User: The target is small ubiquitin-related modifier from Dendrobium.

Target sequence: MSGTNAGEEKKQDQGGTHINLKVKGQDGNELFFRIKRNTQLKKLINAYCERQSIGSDSIAFLFDGRRIGGEQTPHELEMEDGDEIDAMLHQIGG

Starting antibody Fv, with each chain numbered sequentially: VH: QVQLLESGAVLARPGTSVKISCKASGFTIKPSVFHWVKQRPGQGLEWIGGNDQKYGIEMYDPKFQGRVTITADTSTSTVFMELSSLRSEDTAVYYCAREGIKNFAYWGQGTLVTVSS VL: DIQMTQSPSSLSASVGDRVTITCKASQDISKGLSWYQQKPEKAPKSLIYYASRLSDGVPSRFSGSGSGTDYTLTISSLQPEDFATYYCLQLRNSPWTFGGGTKVEIK

Co-folded model of the target and the binder:
């Protein structure tokens, strides 16, 4: 279960159980969320989509230009406090 | 039918903490987002932060980040705000509010917190 | 942070007057704006949401309009019970921010 990016560096960061993340839409909308580092990102994705009245399957979420999945956590992705997630509309098609 | 009842007024000394509560009743169906709003005497309204009970997510104005914690106990339908390191400018009425359809639809009666030496 | 500039800060009016209160956002809030009424010693009460939709139980003399950055609350015929302070709130971008308020007083 160890990746070179995650395992060793975060063992000492137990006092920082929460992280502040910004979700930024293509229209310039920004929402700040504070979640636990071990929370699956689907909770953040669903909260954003519900507040924006957008289906979660209509939006892709990107961190550092790479698509993130709802099963992943901020800890797994080595997110830092104040990091940004881009919310981008899917293309509808085949 | 929806009522938010806040805890009683508090007199506190600078440097201490206060924890106030907001008990919801009459809610029937949807998970709720609750907020805390500050109003200094004779001044306007200022959002502090909130708690989305459905997703377990907190939101805070950066001005209060690090001094405020907003928690919820769904078994008692109660939301809490704890504010630490109190100073004189924290003297205010603190309202809880429940989010409705993109508004703060229901409000508690307010809790006066007075910080004095 | 989105700054909400509310004007006027106060006004005096007579019963029966049309009253107009404005909020200007520092950036587009896409109708993510609500209006509240607060009487002395009382909690705020929701009036308008989505810029123009009346909250339950609010008299039809209250109306809201606007889009983008510019929003207006109108009271078509001021009644004695309408003397209060009015606030706008944007719920588009975190952190949520209120306008500075408009106190409506009897002339």
């Amino acid at each position: 279960m160890s990746g070179t990016n995650a395992g060793e560096e975060k063992k000492q960061d137990q006092g920082g159980t929460h992280i502040n993340l910004k979700v930024k839409g293509q229209d310039g909308n920004e929402l700040f969320f504070r979640i636990k580092r071990n929370t699956q990102l689907k909770k953040l994705i669903n909260a954003y989509c519900e507040r924006q009245s957008i289906g979660s399957d209509s939006i892709a979420f990107l961190f550092d230009g790479r698509r993130i999945g709802g099963e992943q956590t901020p800890h797994e992705l080595e997110m830092e406090d104040g990091d940004e997630i881009d919310a981008m509309l899917h293309q509808i098609g085949g | 039918q929806v009522q938010l009842l806040e805890s009683g007024a508090v007199l506190a000394r600078p440097g201490t903490s206060v924890k106030i509560s907001c008990k919801a009743s009459g809610f029937t169906i949807k998970p709720s987002v609750f907020h805390w709003v500050k109003q200094r005497p004779g001044q306007g309204l200022e959002w502090i932060g909130g708690n989305d009970q459905k997703y377990g997510i907190e939101m805070y104005d950066p001005k209060f980040q690090g001094r405020v914690t907003i928690t919820a106990d769904t078994s008692t339908s109660t939301v809490f705000m704890e504010l630490s390191s109190l100073r004189s400018e924290d003297t205010a009425v603190y309202y809880c509010a429940r989010e409705g359809i993109k508004n703060f639809a229901y409000w508690g009666q307010g809790t006066l917190v007075t910080v004095s030496s | 942070d989105i700054q909400m500039t509310q004007s006027p800060s106060s006004l005096s009016a007579s019963v029966g007057d049309r009253v107009t209160i404005t909020c200007k956002a520092s950036q587009d809030i896409s109708k993510g704006l609500s209006w509240y009424q607060q009487k002395p010693e009382k909690a705020p009460k929701s009036l308008i949401y989505y810029a123009s939709r009346l909250s339950d139980g609010v008299p039809s003399r209250f109306s809201g309009s606007g889009s983008g950055t510019d929003y207006t609350l109108t009271i078509s015929s001021l009644q004695p019970e309408d003397f209060a302070t009015y606030y706008c709130l944007q719920l588009r971008n975190s952190p949520w921010t209120f306008g500075g308020g408009t106190k409506v007083e009897i002339k």

Expert: All structures here are computed, so every effect on binding is a prediction, not a measurement.

User: What does heavy Y55E/light W96Y do?

Expert: The predicted effect is positive, and this mutant becomes the working design. Light Y96 keeps the tryptophan's contacts with target L31 and R51 and adds a hydrogen bond to R51. Heavy E55, in CDR-H2, still lies against target K43, N46 and A47, but trades the tyrosine's hydrogen bond to E50 for an unfavorable meeting of like charges. The new bond to R51 may help, though this pair cannot separate the two mutations.

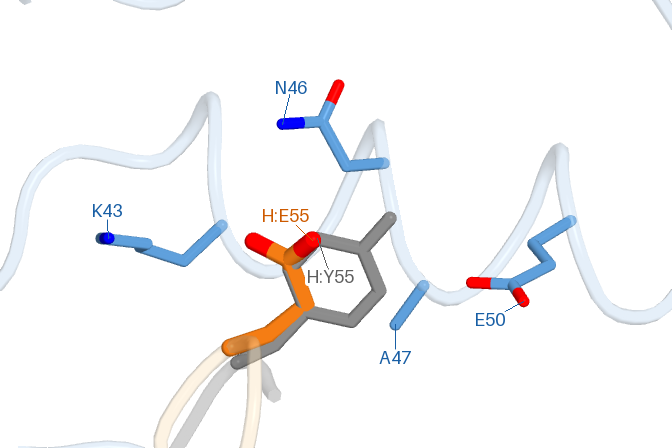
Heavy Y55E beside target K43, N46, A47 and E50, with the old side chain gray, the new one orange and target residues blue. Throughout, dashed lines are the polar contacts of just the one model drawn; the discussion ignores those that don't recur across predictions.

User: How about light G32Y?

Expert: It is predicted to be tolerated, with no clear gain, so it is not kept. The CDR-L1 glycine makes no steady contact, whereas tyrosine hydrogen-bonds to the backbone of target Q52. Heavy K54 meanwhile loses its salt bridge to target E50, which may cancel the benefit.

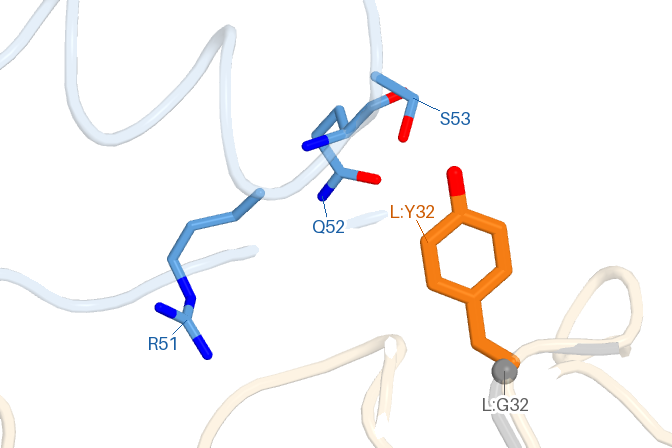
Light G32Y near target R51, Q52 and S53.

User: And heavy E58T?

Expert: Predicted affinity decreases sharply, so glutamate stays. Heavy E58 holds target R34 through both a backbone hydrogen bond and a salt bridge, and the shorter, neutral threonine keeps only the first. The pose shifts, gaining contacts with target L31 and F32 but losing salt bridges to target E50 and D27. The charge pairing with R34 appears to be an anchor.

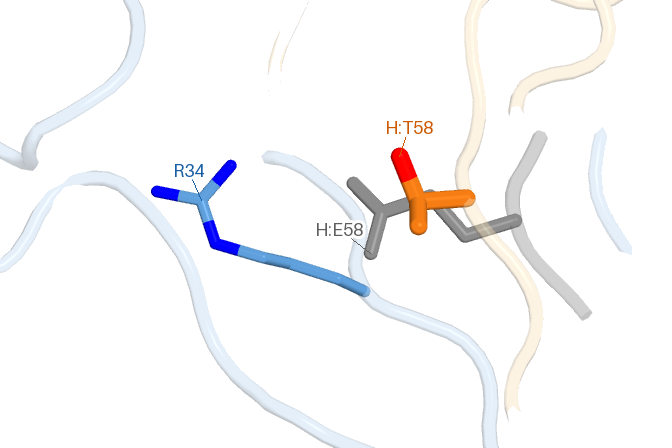
Heavy E58T and target R34, with the old binder laid onto the new pose.

User: What happens with heavy I57F/light R92Q?

Expert: The pair is predicted to be very damaging and is dropped. Heavy I57 nestles among hydrophobic target residues F33, I35 and L44, while light R92 forms a salt bridge with target D27 and contacts N29 and Q52. The mutant has no reliable placement on the target, so its contacts cannot be read. An oversized ring, the lost charge or both could be responsible.

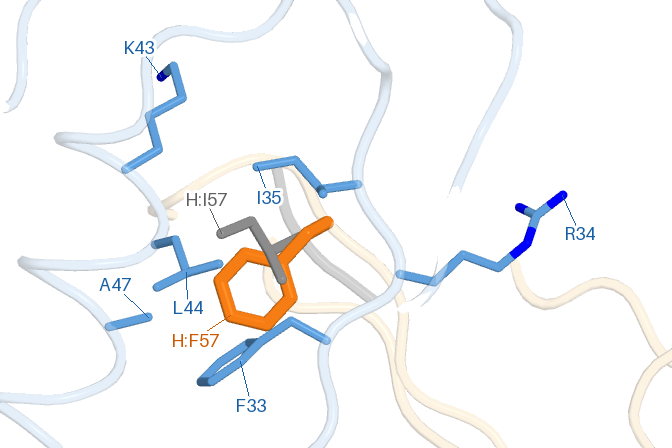
Heavy I57F beside target F33, R34, I35, K43, L44 and A47.

User: What about heavy D52G/I57S?

Expert: The predicted effect is strongly negative, and neither mutation is kept. The modeling again settles on no dependable arrangement. Small, polar serine would probably cover the hydrophobic patch poorly. Glycine removes the like charge that heavy D52 places near target E50, but may also loosen CDR-H2.

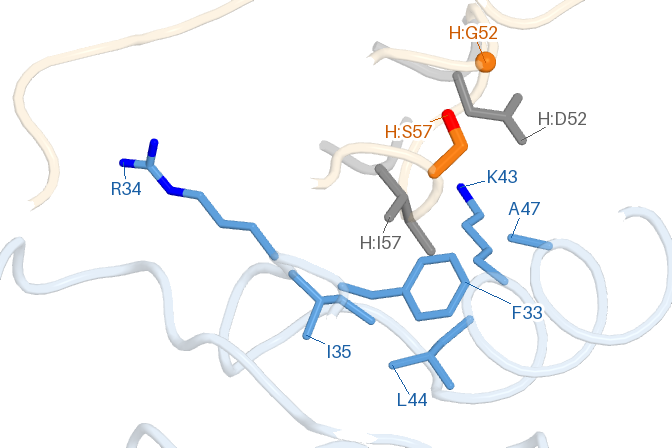
Heavy D52G/I57S with target F33, R34, I35, K43, L44 and A47.

User: How does heavy I57L/light N93S fare?

Expert: Predicted affinity increases, making this the working design. Heavy L57 retains target F33, I35 and L44 and also reaches K43, plausibly because leucine keeps the hydrophobic bulk but branches farther from the backbone. In CDR-L3, light S93 swaps asparagine's contact with target N29 for a hydrogen bond to the E30 backbone. Heavy D52 also no longer crowds target E50. Either mutation could be behind the gain.

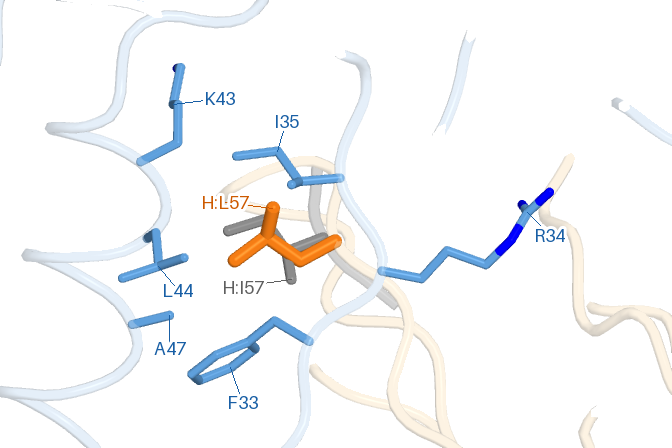
Heavy I57L among target F33, R34, I35, K43, L44 and A47.

User: What does heavy K102D do?

Expert: It is predicted to be highly damaging, so lysine remains. From CDR-H3, heavy K102 hydrogen-bonds to target S53 and the backbone of R51, at the end of the helix. Aspartate makes no lasting contact there. It probably lacks the reach, and a negative charge is a poor match for the carbonyl oxygens at a helix's C-terminal end.

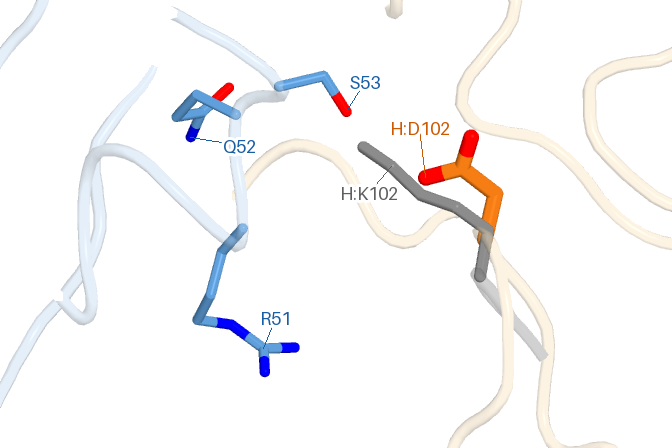
Heavy K102D near target R51, Q52 and S53.

User: And light S94T/Y96F?

Expert: The predicted effect is neutral, and the working design stands. Light T94 preserves serine's hydrogen bonds to the backbone of target E30 and F32, though it no longer rests against F32. Light F96 still meets target L31 and R51 but lacks the hydroxyl that bonds to R51. That bond therefore looks dispensable, at least alongside T94.

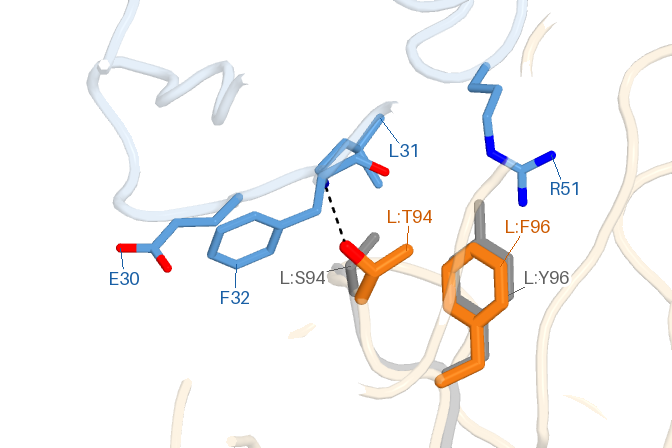
Light S94T/Y96F with target E30, L31, F32 and R51.

User: What about heavy V33Q/E99W?

Expert: Predicted affinity decreases steeply, and the mutant is set aside. Heavy E99, in CDR-H3, forms a salt bridge with target R51, whereas tryptophan only leans against it. Heavy V33 just grazes R51, and glutamine adds only faint contact with target A47 and E50. Heavy M59 also loses R51, and heavy K54 its salt bridge to E50. Removing R51's charged partner is a likely cause, though it is not isolated.

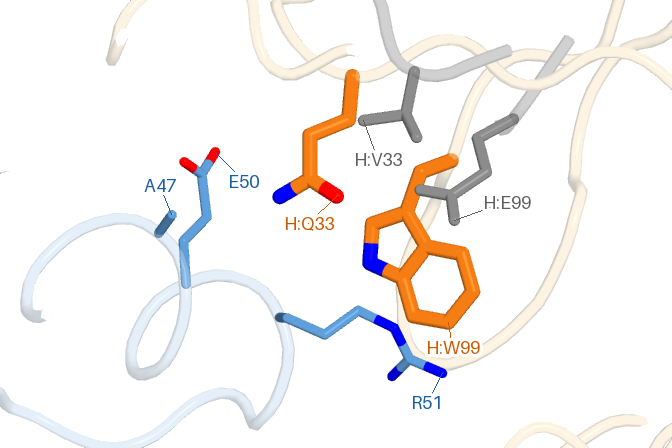
Heavy V33Q/E99W beside target A47, E50 and R51.

User: How about light Q27R/S94T?

Expert: This is predicted to be tolerated but no better, so it is not adopted. Light Q27 only brushes target G28 and N29, and arginine only G28, finding no salt bridge. Light T94 again holds the hydrogen bonds to target E30 and F32, while its nonpolar contacts with L31 and F32 fall away with little apparent cost.

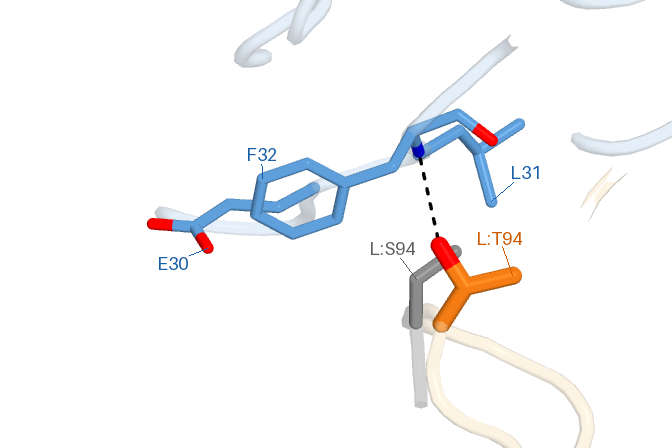
Light S94T next to target E30, L31 and F32.

User: What is the effect of light S93I/Y96G?

Expert: The predicted effect is severely negative, and both are discarded. No trustworthy complex emerges, leaving only inference. Isoleucine cannot supply a hydroxyl for bonding to the target E30 backbone, and glycine removes the whole ring that covers target L31 and R51. Since phenylalanine is tolerated at light 96, the ring may matter more than its hydroxyl.

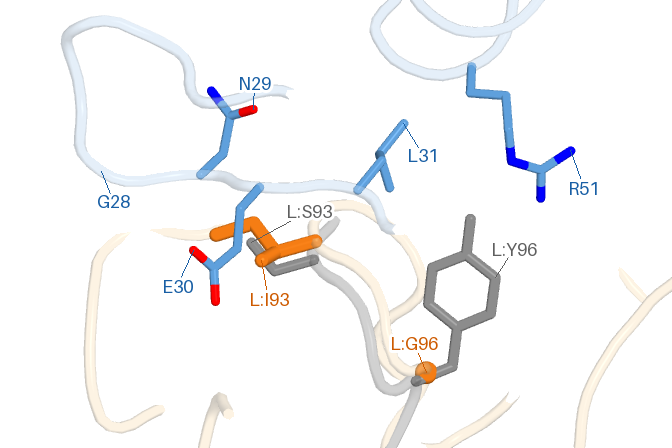
Light S93I/Y96G with target G28, N29, E30, L31 and R51, the mutant laid onto the earlier design's pose.

User: And heavy E55Y/light S94A?

Expert: The combination is predicted to be damaging and is not carried forward. Heavy Y55 regains its contact and hydrogen bond with target E50 and removes the like-charge pairing, but heavy L57 loses target K43. Light A94 keeps the backbone bond to target E30 and the contacts with L31 and F32, giving up serine's hydrogen bond to F32. These contacts do not show which mutation is costly.

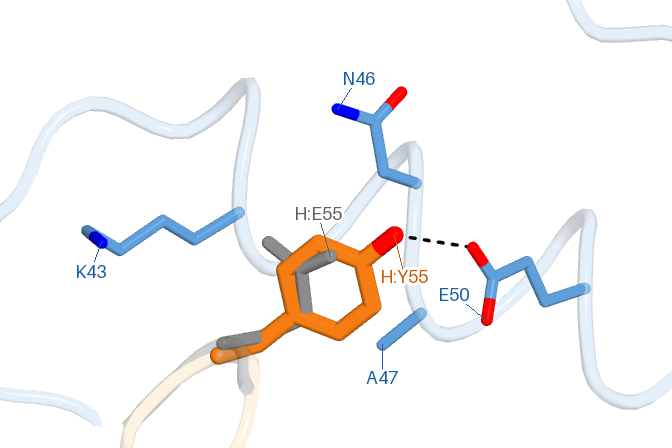
Heavy E55Y beside target K43, N46, A47 and E50.

User: What does light S94A do alone?

Expert: It is predicted to be advantageous and joins the working design. The pose shifts: light A94 stays against target L31, but its backbone now hydrogen-bonds to N29, R51 and Q52 instead of E30. Heavy W47 reaches target L31, heavy Y60 pairs its backbone with F32, and heavy L57 exchanges I35 for A47. Removing the hydroxyl may free CDR-L3 to settle differently.

The previous mutant differs from this one only in having tyrosine at heavy 55, so glutamate is favored there, at least with light A94. Its proximity to positively charged target K43 could be why.

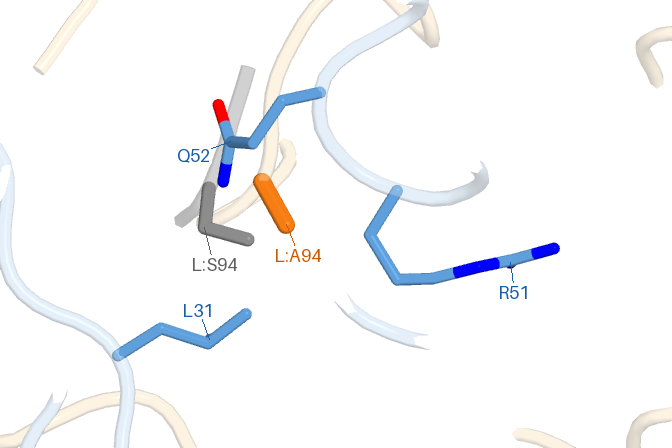
Light S94A with target L31, R51 and Q52, the old binder laid onto the new pose.

User: How does heavy I101M/light S93R fare?

Expert: Predicted affinity is essentially unchanged, so the working design stays. Heavy 101 makes no steady contact as either residue. Light S93, which now hydrogen-bonds to target Q52, gives way to an arginine that forms a salt bridge with D27 and lies along N29 and Q52. This looks like an even trade of polar interactions.

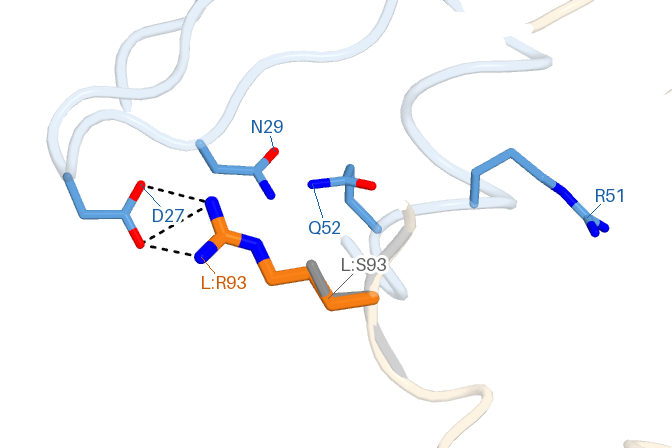
Light S93R near target D27, N29, R51 and Q52.

User: What about heavy D52G alone?

Expert: The predicted effect is strongly negative, so aspartate is retained. Heavy D52 only skims target A47, and glycine makes no steady contact, which hardly explains so large a loss. Other contacts rearrange, with heavy L57 moving from target A47 to I35 and heavy Y60 no longer resting against F32. Aspartate may support the shape of CDR-H2. This also means the earlier D52G/I57S loss cannot simply be blamed on serine.

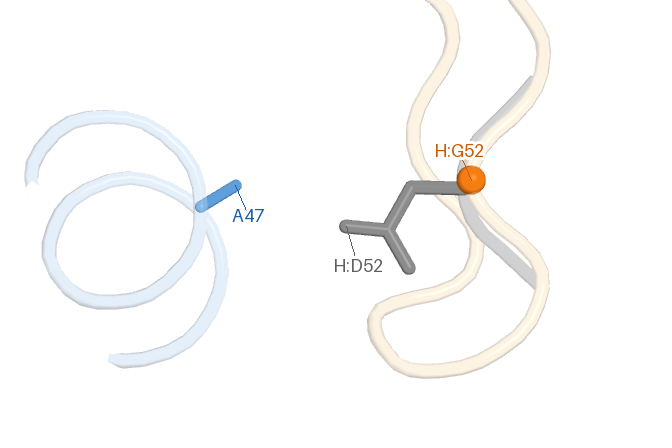
Heavy D52G beside target A47.

User: And heavy L57E/E58Q?

Expert: Predicted affinity decreases greatly, and the mutant is not kept. No convincing bound structure is found. Glutamate would put a charge where leucine meets target F33, K43, L44 and A47, a largely nonpolar surface. Glutamine would forfeit the salt bridge to target R34, as threonine does. Either change could be enough.

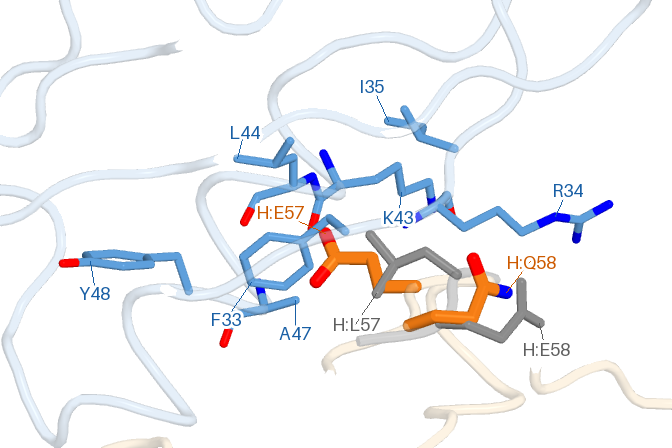
Heavy L57E/E58Q with target F33, R34, I35, K43, L44, A47 and Y48, the mutant laid onto the earlier design's pose.

User: Which design is best overall?

Expert: The one carrying heavy Y55E/I57L and light N93S/S94A/W96Y. It is predicted to bind far better than the starting antibody, with a confidently modeled interface.

Its sequence is: VH: QVQLLESGAVLARPGTSVKISCKASGFTIKPSVFHWVKQRPGQGLEWIGGNDQKEGLEMYDPKFQGRVTITADTSTSTVFMELSSLRSEDTAVYYCAREGIKNFAYWGQGTLVTVSS VL: DIQMTQSPSSLSASVGDRVTITCKASQDISKGLSWYQQKPEKAPKSLIYYASRLSDGVPSRFSGSGSGTDYTLTISSLQPEDFATYYCLQLRSAPYTFGGGTKVEIK

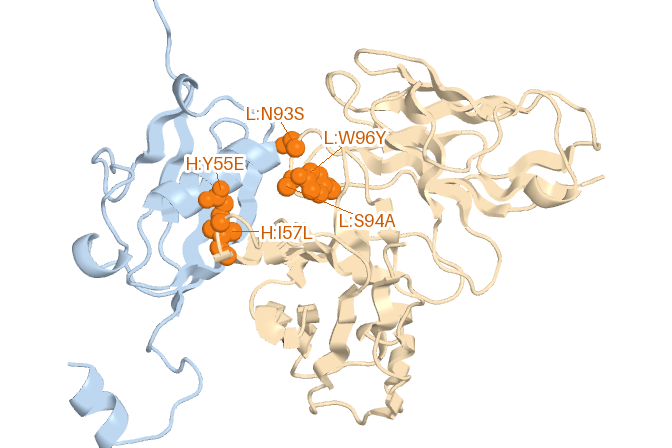
The whole final complex, with the target pale blue, the binder pale orange and side chains that differ from the start as orange spheres.

User: What does this target want from a binder?

Expert: The predictions favor a binder that grips both the strand running through target L31 to R34 and the helix from K43 to Q52. Acidic side chains at heavy 58 and 99 pair with target R34 and R51, while heavy E58 and Y60 bond to the strand's backbone. Between strand and helix, they favor a medium-sized aliphatic residue at heavy 57, with leucine in the best design and glutamate nearby at heavy 55.

On the light chain, they favor alanine at 94, whose backbone bonds to target N29, R51 and Q52, and an aromatic ring at 96 against R51. Light 93 accepts serine or arginine.

They argue against removing either acidic anchor, placing glycine at heavy 52, or reversing the charge of heavy K102, although that lysine's contacts come from the earlier pose. Polar or aromatic residues at heavy 57 and glycine at light 96 also look risky, but appear only in paired mutations. An extra hydrogen bond or salt bridge at the rim, as with light Y32 or R93, brings no predicted gain when another interaction is given up for it.